# Designing a minibinder against a Pseudomonadaceae DNA methylase

The target, a DNA methylase from Pseudomonadaceae or possibly one domain of it: MNKSISASDLGIHLKDADEGGLFKWFIASFLMGKRIQAEIAAQAYRVIVEKHGRDTPRKLGGCTHRQLVAMLGEAHYVRYDETTATRLLNLCKKLSDEYAGKIGQIQAASADRQTFEKRLLEFDGVGPKTLEIFMRDAAAVLY

The starting minibinder: SSNLTPAQRRRERKLLKQRSAAKSLVAHSQDRLAGAGGDDETRDQALRMIAKWSGEVREVNRQLAAL

Structure prediction before any mutation:
């Protein structure tokens, strides 16, 4: 759409498939993959990741549901805030439990891009829109 | 030195990287199993992941042998 926001717009560095950047971009893409204005999703990303320092699966996944709902509210990300908080916690838990906390491990363990994308779609709340946003910038450093 | 063609060498490198990643995830899941204590859900999930990634290691080994 007209308000497409890139990893670079959010200060997210993906060079050399940097894992910190890949995780941050995955979170940003998840927030932007909902029916919410892109600028509100970008602000939610900045509040969670930059203001509150929740920039790894451990740190973000260590939040309580109440803390995440409050952070989403700071950004006026209030449509679906409770469900989004649950899905962020589930995302961090699945990534930590199944992929050692690394998006890059999902890619490295996948035979091809199609398998990698299927595995991303297995995360709760990660649909085709989130995947499209994520791969727009991540594909160049992964493939 | 190998008798592989350039295309086969690219395929071999990709398979070796994939196998290394899958082996690392077997090890990660084994660590989760050892740390599960009495948590049945964590233990069962870790066992499933060990089986999954071990199966993927075996499949990659089959493909390497076919080069």
């Amino acid at each position: 759409m007209n308000k497409s926001i890139s990893a670079s717009d959010l200060g997210i560095h993906l060079k050399d498939a940097d894992e910190g950047g890949l995780f941050k971009w995955f979170i940003a893409s998840f927030l932007m993959g909902k029916r919410i204005q892109a600028e509100i999703a970008a602000q939610a990303y900045r509040v969670i990741v930059e203001k509150h320092g929740r920039d790894t699966p451990r740190k973000l996944g260590g939040c309580t549901h109440r803390q995440l709902v409050a952070m989403l509210g700071e950004a006026h990300y209030v449509r679906y805030d409770e469900t989004t908080a649950t899905r962020l916690l589930n995302l961090c838990k699945k990534l930590s439990d199944e992929y050692a906390g690394k998006i890059g491990q999902i890619q490295a363990a996948s035979a091809d891009r199609q398998t990698f994308e299927k595995r991303l779609l297995e995360f709760d709340g990660v649909g085709p829109k989130t995947l499209e946003i994520f791969m727009r910038d991540a594909a160049a450093v992964l493939y | 030195s190998s008798n592989l063609t350039p295309a086969q060498r690219r395929r071999e490198r990709k398979l070796l990287k994939q196998r290394s990643a899958a082996k690392s995830l077997v090890a990660h899941s084994q660590d989760r199993l050892a740390g599960a204590g009495g948590d049945d859900e964590t233990r069962d999930q870790a066992l499933r992941m060990i089986a999954k990634w071990s199966g993927e290691v075996r499949e990659v080994n089959r493909q390497l042998a076919a080069l």

All structures and shifts in binding described here come from computation, not from experiment.

## K17R and Q45H

Binder Lys17, on helix 1, grazes the target's Ala108, while binder Gln45, on helix 2, grazes its Asp97 and Glu98. What happens when they become arginine and histidine?

Predicted binding improves greatly, and both mutations are kept. Arg17 hydrogen-bonds to target Gln107 and rests on Ala108, and His45 both packs against and hydrogen-bonds to Glu98. Binder Arg32 also no longer sits near the like-charged target Lys93. Firmer polar contacts probably help, though neither mutation can be credited alone.

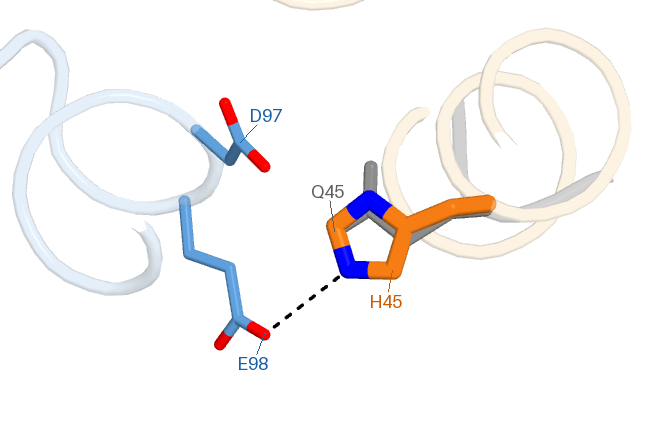
Q45H beside target Asp97 and Glu98, with the old side chain gray, the new one orange and target residues blue. Each close-up shows one of several predicted models, with close polar atoms joined by dashes; the text goes by what most predictions agree on, which may be fewer bonds.

## W53Y

In this new best design, Trp53 on helix 2 lies against the target's Tyr99, Ala109 and Arg119 and hydrogen-bonds to the Glu98 backbone. Can tyrosine do the same job?

By the model, this design is far less likely to bind. Tyr53 keeps the hydrogen bond but loses the packing, probably because its smaller ring cannot span the patch. Binder Leu25 now touches target Gln105, while binder Ser24 loses its hydrogen bond to that residue.

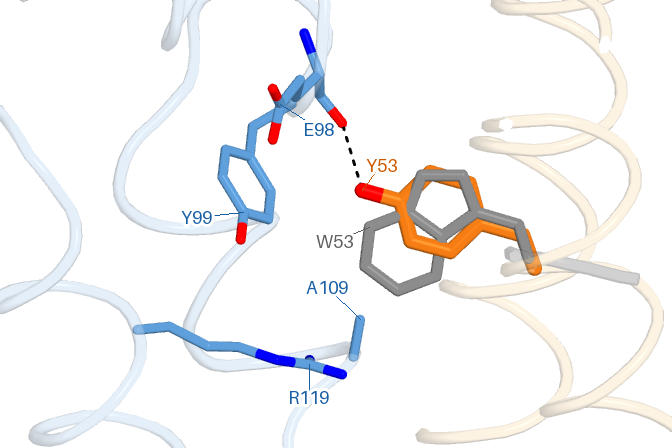
W53Y with target Glu98, Tyr99, Ala109 and Arg119.

## R58E

Arg58, on the binder's helix 2, has no lasting contact with the target. Does reversing its charge matter?

Predicted binding is improved, and the mutation joins the best design so far. Glu58 makes no steady contact either, although binder Lys14 gains a hydrogen bond to the backbone of target Ala111. Reducing the binder's positive charge may help indirectly, but the contacts offer no direct explanation.

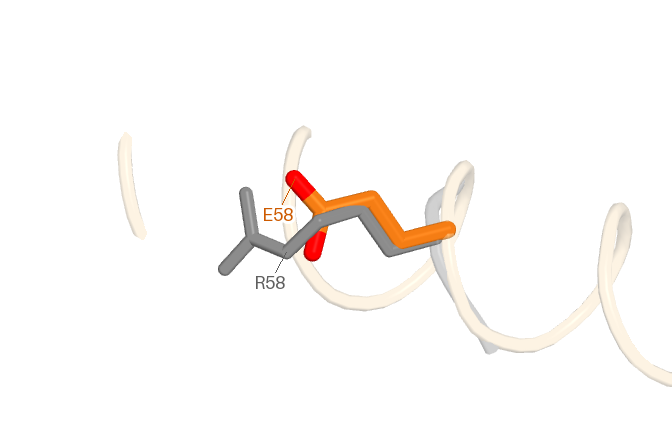
R58E, with no target residue near enough to draw.

## A21Q

Binder Ala21, on helix 1, nestles against the target's Ala108 and Ala109. What would a longer, polar glutamine do here?

Predicted binding falls sharply, and the model finds no reliable placement for the binder. Alanines facing one another let helices approach closely, so glutamine probably has no room.

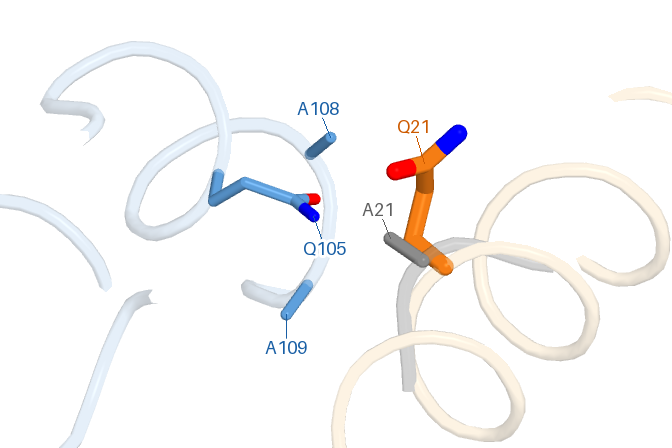
A21Q facing target Gln105, Ala108 and Ala109.

## E56H

Glu56, on the binder's helix 2, forms a salt bridge with target Arg119. Can histidine take its place?

The result is a large reduction in predicted binding. His56 only brushes Arg119, and binder Gln18 loses contact with target Ala109. Histidine carries no negative charge, so the missing salt bridge is the likely cause.

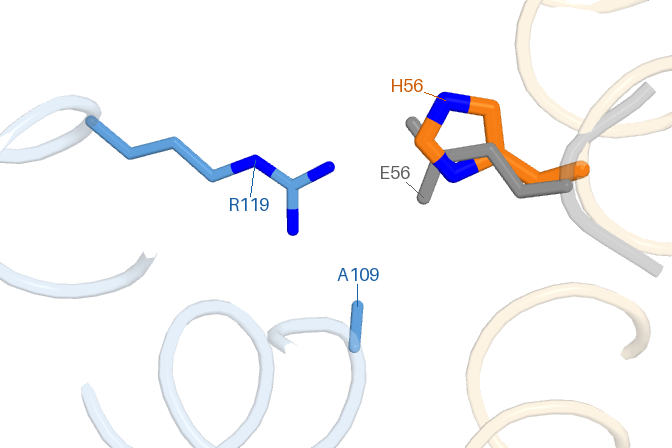
E56H near target Ala109 and Arg119.

## Q18I

Binder Gln18, on helix 1, packs against the target's Ala109 and the loop residue Ala111. How does hydrophobic isoleucine fare against these alanines?

The design is less likely to bind, by the model. Ile18 holds on to Ala111 but not Ala109, and the hydrogen bond from binder Ser24 to target Gln105 disappears. A shorter, branched side chain may lack glutamine's reach.

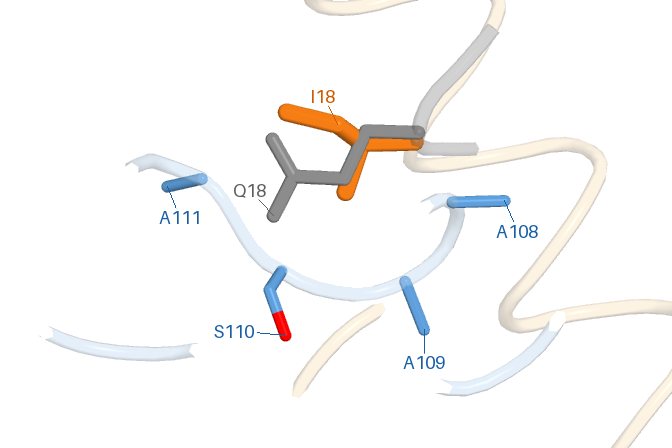
Q18I alongside target Ala108, Ala109, Ser110 and Ala111.

## M49H

Met49, on the binder's helix 2, leans on target Glu98. What does histidine offer next to this acidic residue?

Predicted binding is reduced. His49 still packs on Glu98, but binder Trp53 loses its hydrogen bond to the Glu98 backbone. Methionine's flexible, nonpolar chain may be better at accommodating the neighboring tryptophan.

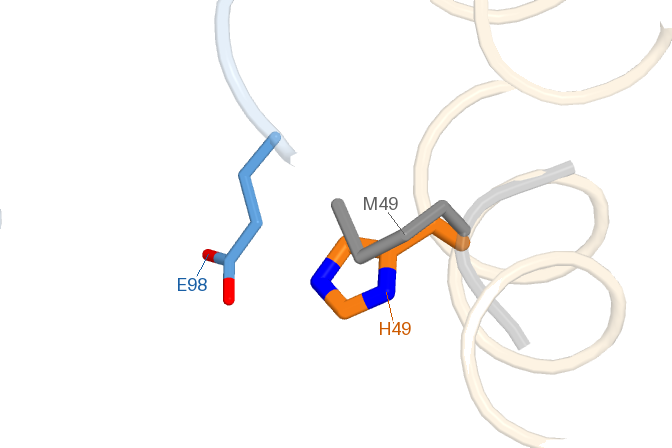
M49H next to target Glu98.

## W53F

Binder Trp53 still covers target Tyr99, Ala109 and Arg119 and bonds to the Glu98 backbone. How does phenylalanine, a ring with no polar group, compare?

Predicted binding drops, though less steeply than with tyrosine. Phe53 retains only the packing on Tyr99. Since tyrosine kept just the hydrogen bond and fared worse, packing may be the more valuable role, and tryptophan supplies both.

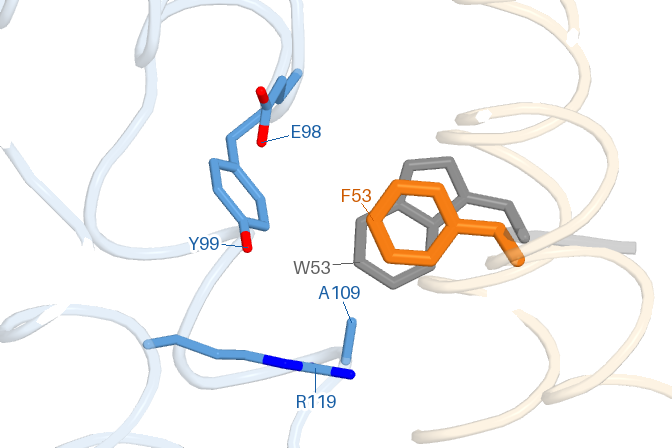
W53F with target Glu98, Tyr99, Ala109 and Arg119.

## Q18G and L25M

On the binder's helix 1, Gln18 touches target Ala109 and Ala111, and Leu25 rests on target Tyr99. What follows from putting glycine at 18 and methionine at 25?

The model makes binding much less likely and gives no trustworthy arrangement of the complex. Glycine removes a side chain and tends to destabilize helices, while methionine may fit Tyr99 differently. Either mutation, or both, could be responsible.

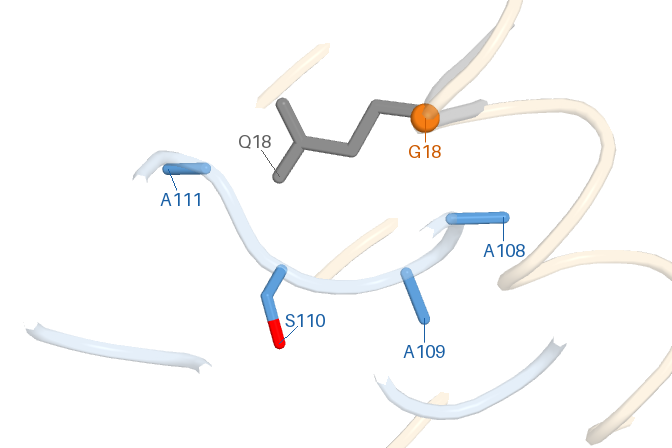
Q18G, overlaid on the earlier design's pose, near target Ala109 and Ala111.

## L25H and H45M

Binder Leu25 packs on target Tyr99, and binder His45 packs and hydrogen-bonds with target Glu98. What if 25 becomes polar histidine and 45 nonpolar methionine?

Predicted binding is greatly reduced, with no dependable pose to inspect. Histidine may suit the aromatic patch poorly, and methionine cannot reproduce the hydrogen bond to Glu98, but these effects cannot be separated.

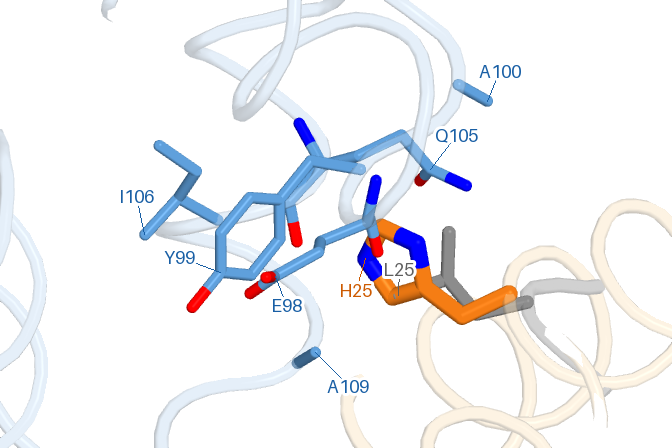
L25H, overlaid on the earlier design's pose, near target Tyr99, Gln105 and Ala109.

## K23Q

Lys23 sits on the binder's helix 1 without steadily touching the target. Does a neutral glutamine make any difference?

By the model, the design is more likely to bind, so Gln23 is carried forward. It has no steady target contact either, leaving the gain unexplained by the interface. Like R58E, it lowers the binder's net positive charge, which may be relevant.

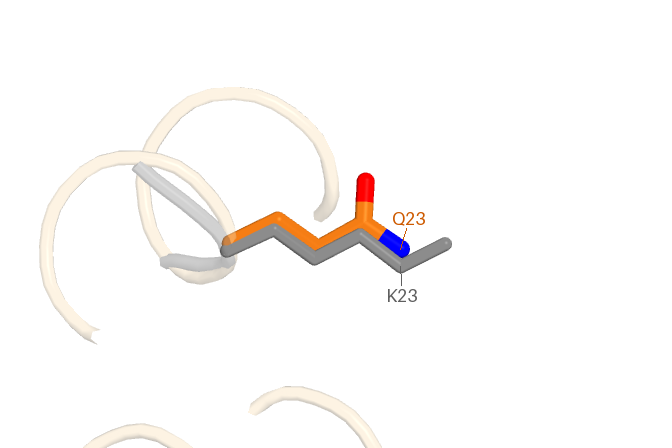
K23Q, with no target residue close enough to show.

## K14W and M49R

Binder Lys14, on helix 1, hydrogen-bonds to the backbone of target Ala111, and binder Met49 packs on target Glu98. What do tryptophan at 14 and arginine at 49 bring?

Together they reduce predicted binding. Trp14 keeps the backbone bond and reaches target Tyr143, while Arg49 adds a salt bridge to its packing on Glu98. However, binder Ser24 and Trp53 lose their hydrogen bonds to target Gln105 and the Glu98 backbone. The Trp53 loss echoes M49H, hinting at position 49 without isolating it.

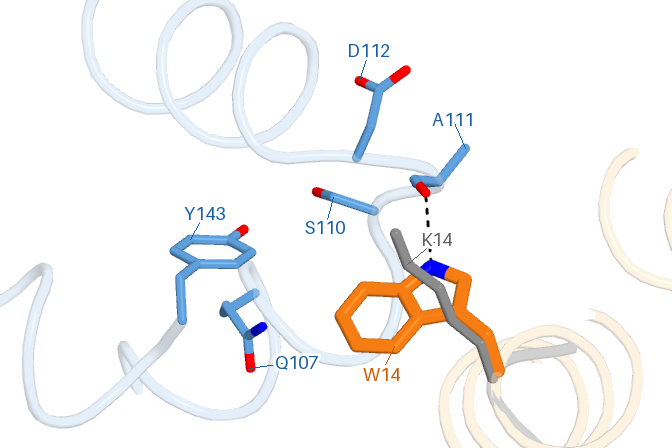
K14W near target Gln107, Ala111, Asp112 and Tyr143.

## R17I

In the best design so far, binder Arg17 hydrogen-bonds to target Gln107. What happens with isoleucine, whose side chain cannot form that bond?

Predicted binding is essentially unchanged, and Arg17 stays. Ile17 just skims target Ala108, and binder Lys14 loses its bond to the target's Ala111 backbone. These hydrogen bonds apparently contribute little.

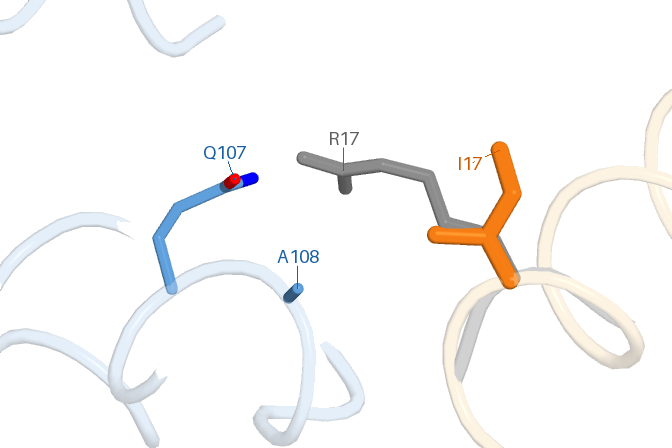
R17I beside target Gln107 and Ala108.

## R17H

What if binder Arg17, still bonded to target Gln107, becomes histidine instead?

Again predicted binding barely moves, and arginine is retained. His17 trades the hydrogen bond for packing on target Ala108. The position seems tolerant, which suggests, without proving, that Q45H supplied much of the first gain.

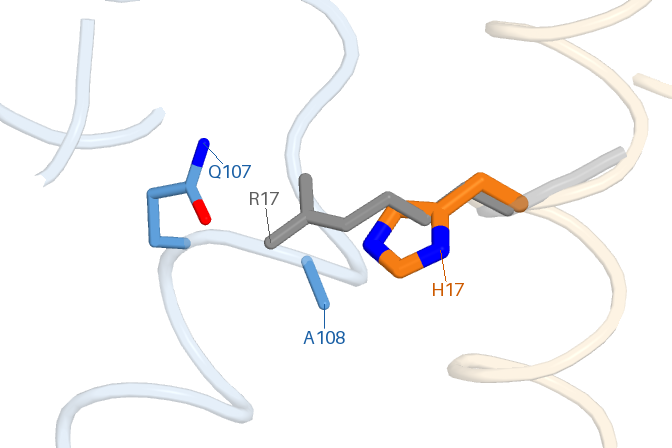
R17H beside target Gln107 and Ala108.

## H28S

His28, on the binder's helix 1, hydrogen-bonds to the backbone of target Ser96 and Asp97 and packs on Ala100. Can small, polar serine substitute?

The model rates binding as less likely. Ser28 loses the backbone bonds and scarcely reaches Ala100, although binder His45 gains packing on target Asp97. Serine is probably too short to bridge the gap.

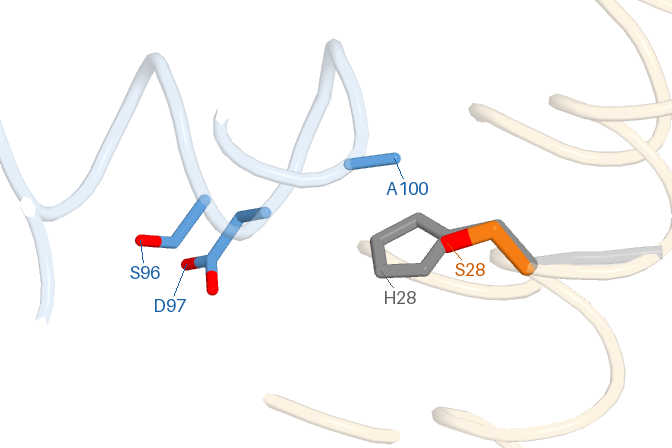
H28S facing target Ser96, Asp97 and Ala100.

## A21L

Binder Ala21 remains tucked against target Ala108 and Ala109. How does hydrophobic leucine fare in this spot?

Predicted binding is heavily reduced, and the binder's placement becomes uncertain. Polar glutamine and nonpolar leucine give the same result, pointing to size as the likely problem.

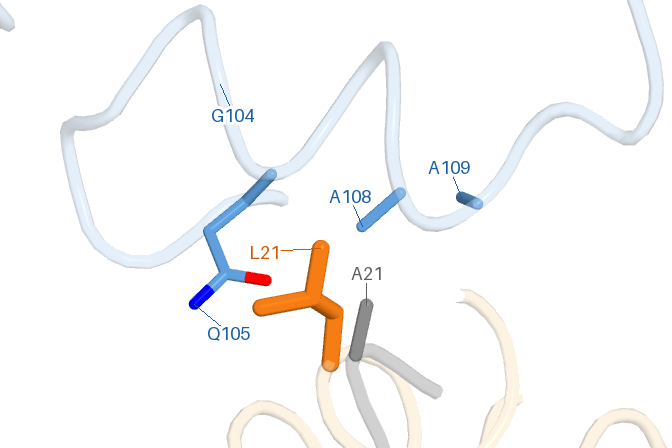
A21L facing target Gly104, Gln105, Ala108 and Ala109.

## What this target wants from a binder

The best design overall carries K17R, K23Q, Q45H and R58E. It has a confidently modelled interface and is predicted to be far more likely to bind than the starting design.

Its sequence: SSNLTPAQRRRERKLLRQRSAAQSLVAHSQDRLAGAGGDDETRDHALRMIAKWSGEVEEVNRQLAAL

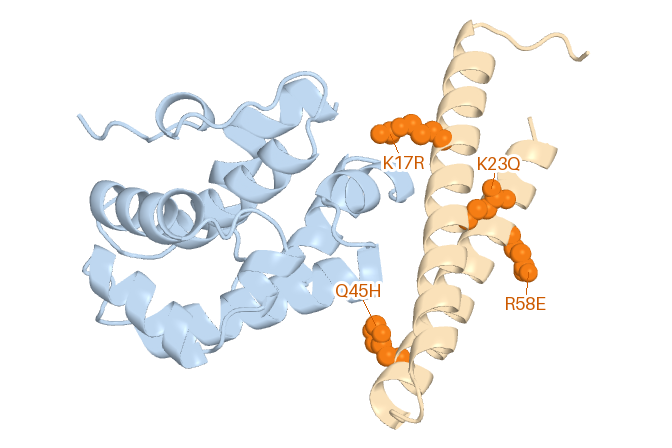
The final complex, with the target pale blue, the binder pale orange and side chains that differ from the start as orange spheres.

The predictions favor a close-fitting core: tiny alanine at binder position 21 against target Ala108 and Ala109, and broad tryptophan at 53 across Tyr99, Ala109 and Arg119. Binder Leu25 also covers Tyr99, though it was only changed alongside other mutations.

Around that core, they favor an acidic residue at binder position 56 to pair with target Arg119, histidine at 28 to reach the Ser96 and Asp97 backbone, and glutamine at 18 to span Ala109 and Ala111. Target Glu98 appears well served by binder His45 and flexible Met49. Binder Arg32 forms a salt bridge with target Asp97, and binder Ser24 hydrogen-bonds to Gln105, but neither was varied.

Binder position 17 accepts varied side chains, and away from the interface the predictions prefer glutamine at 23 and glutamate at 58 to the original basic residues. They argue against bulk at 21, smaller rings at 53, a short side chain at 28, losing the charge at 56, and adding contacts at the expense of those the binder already makes.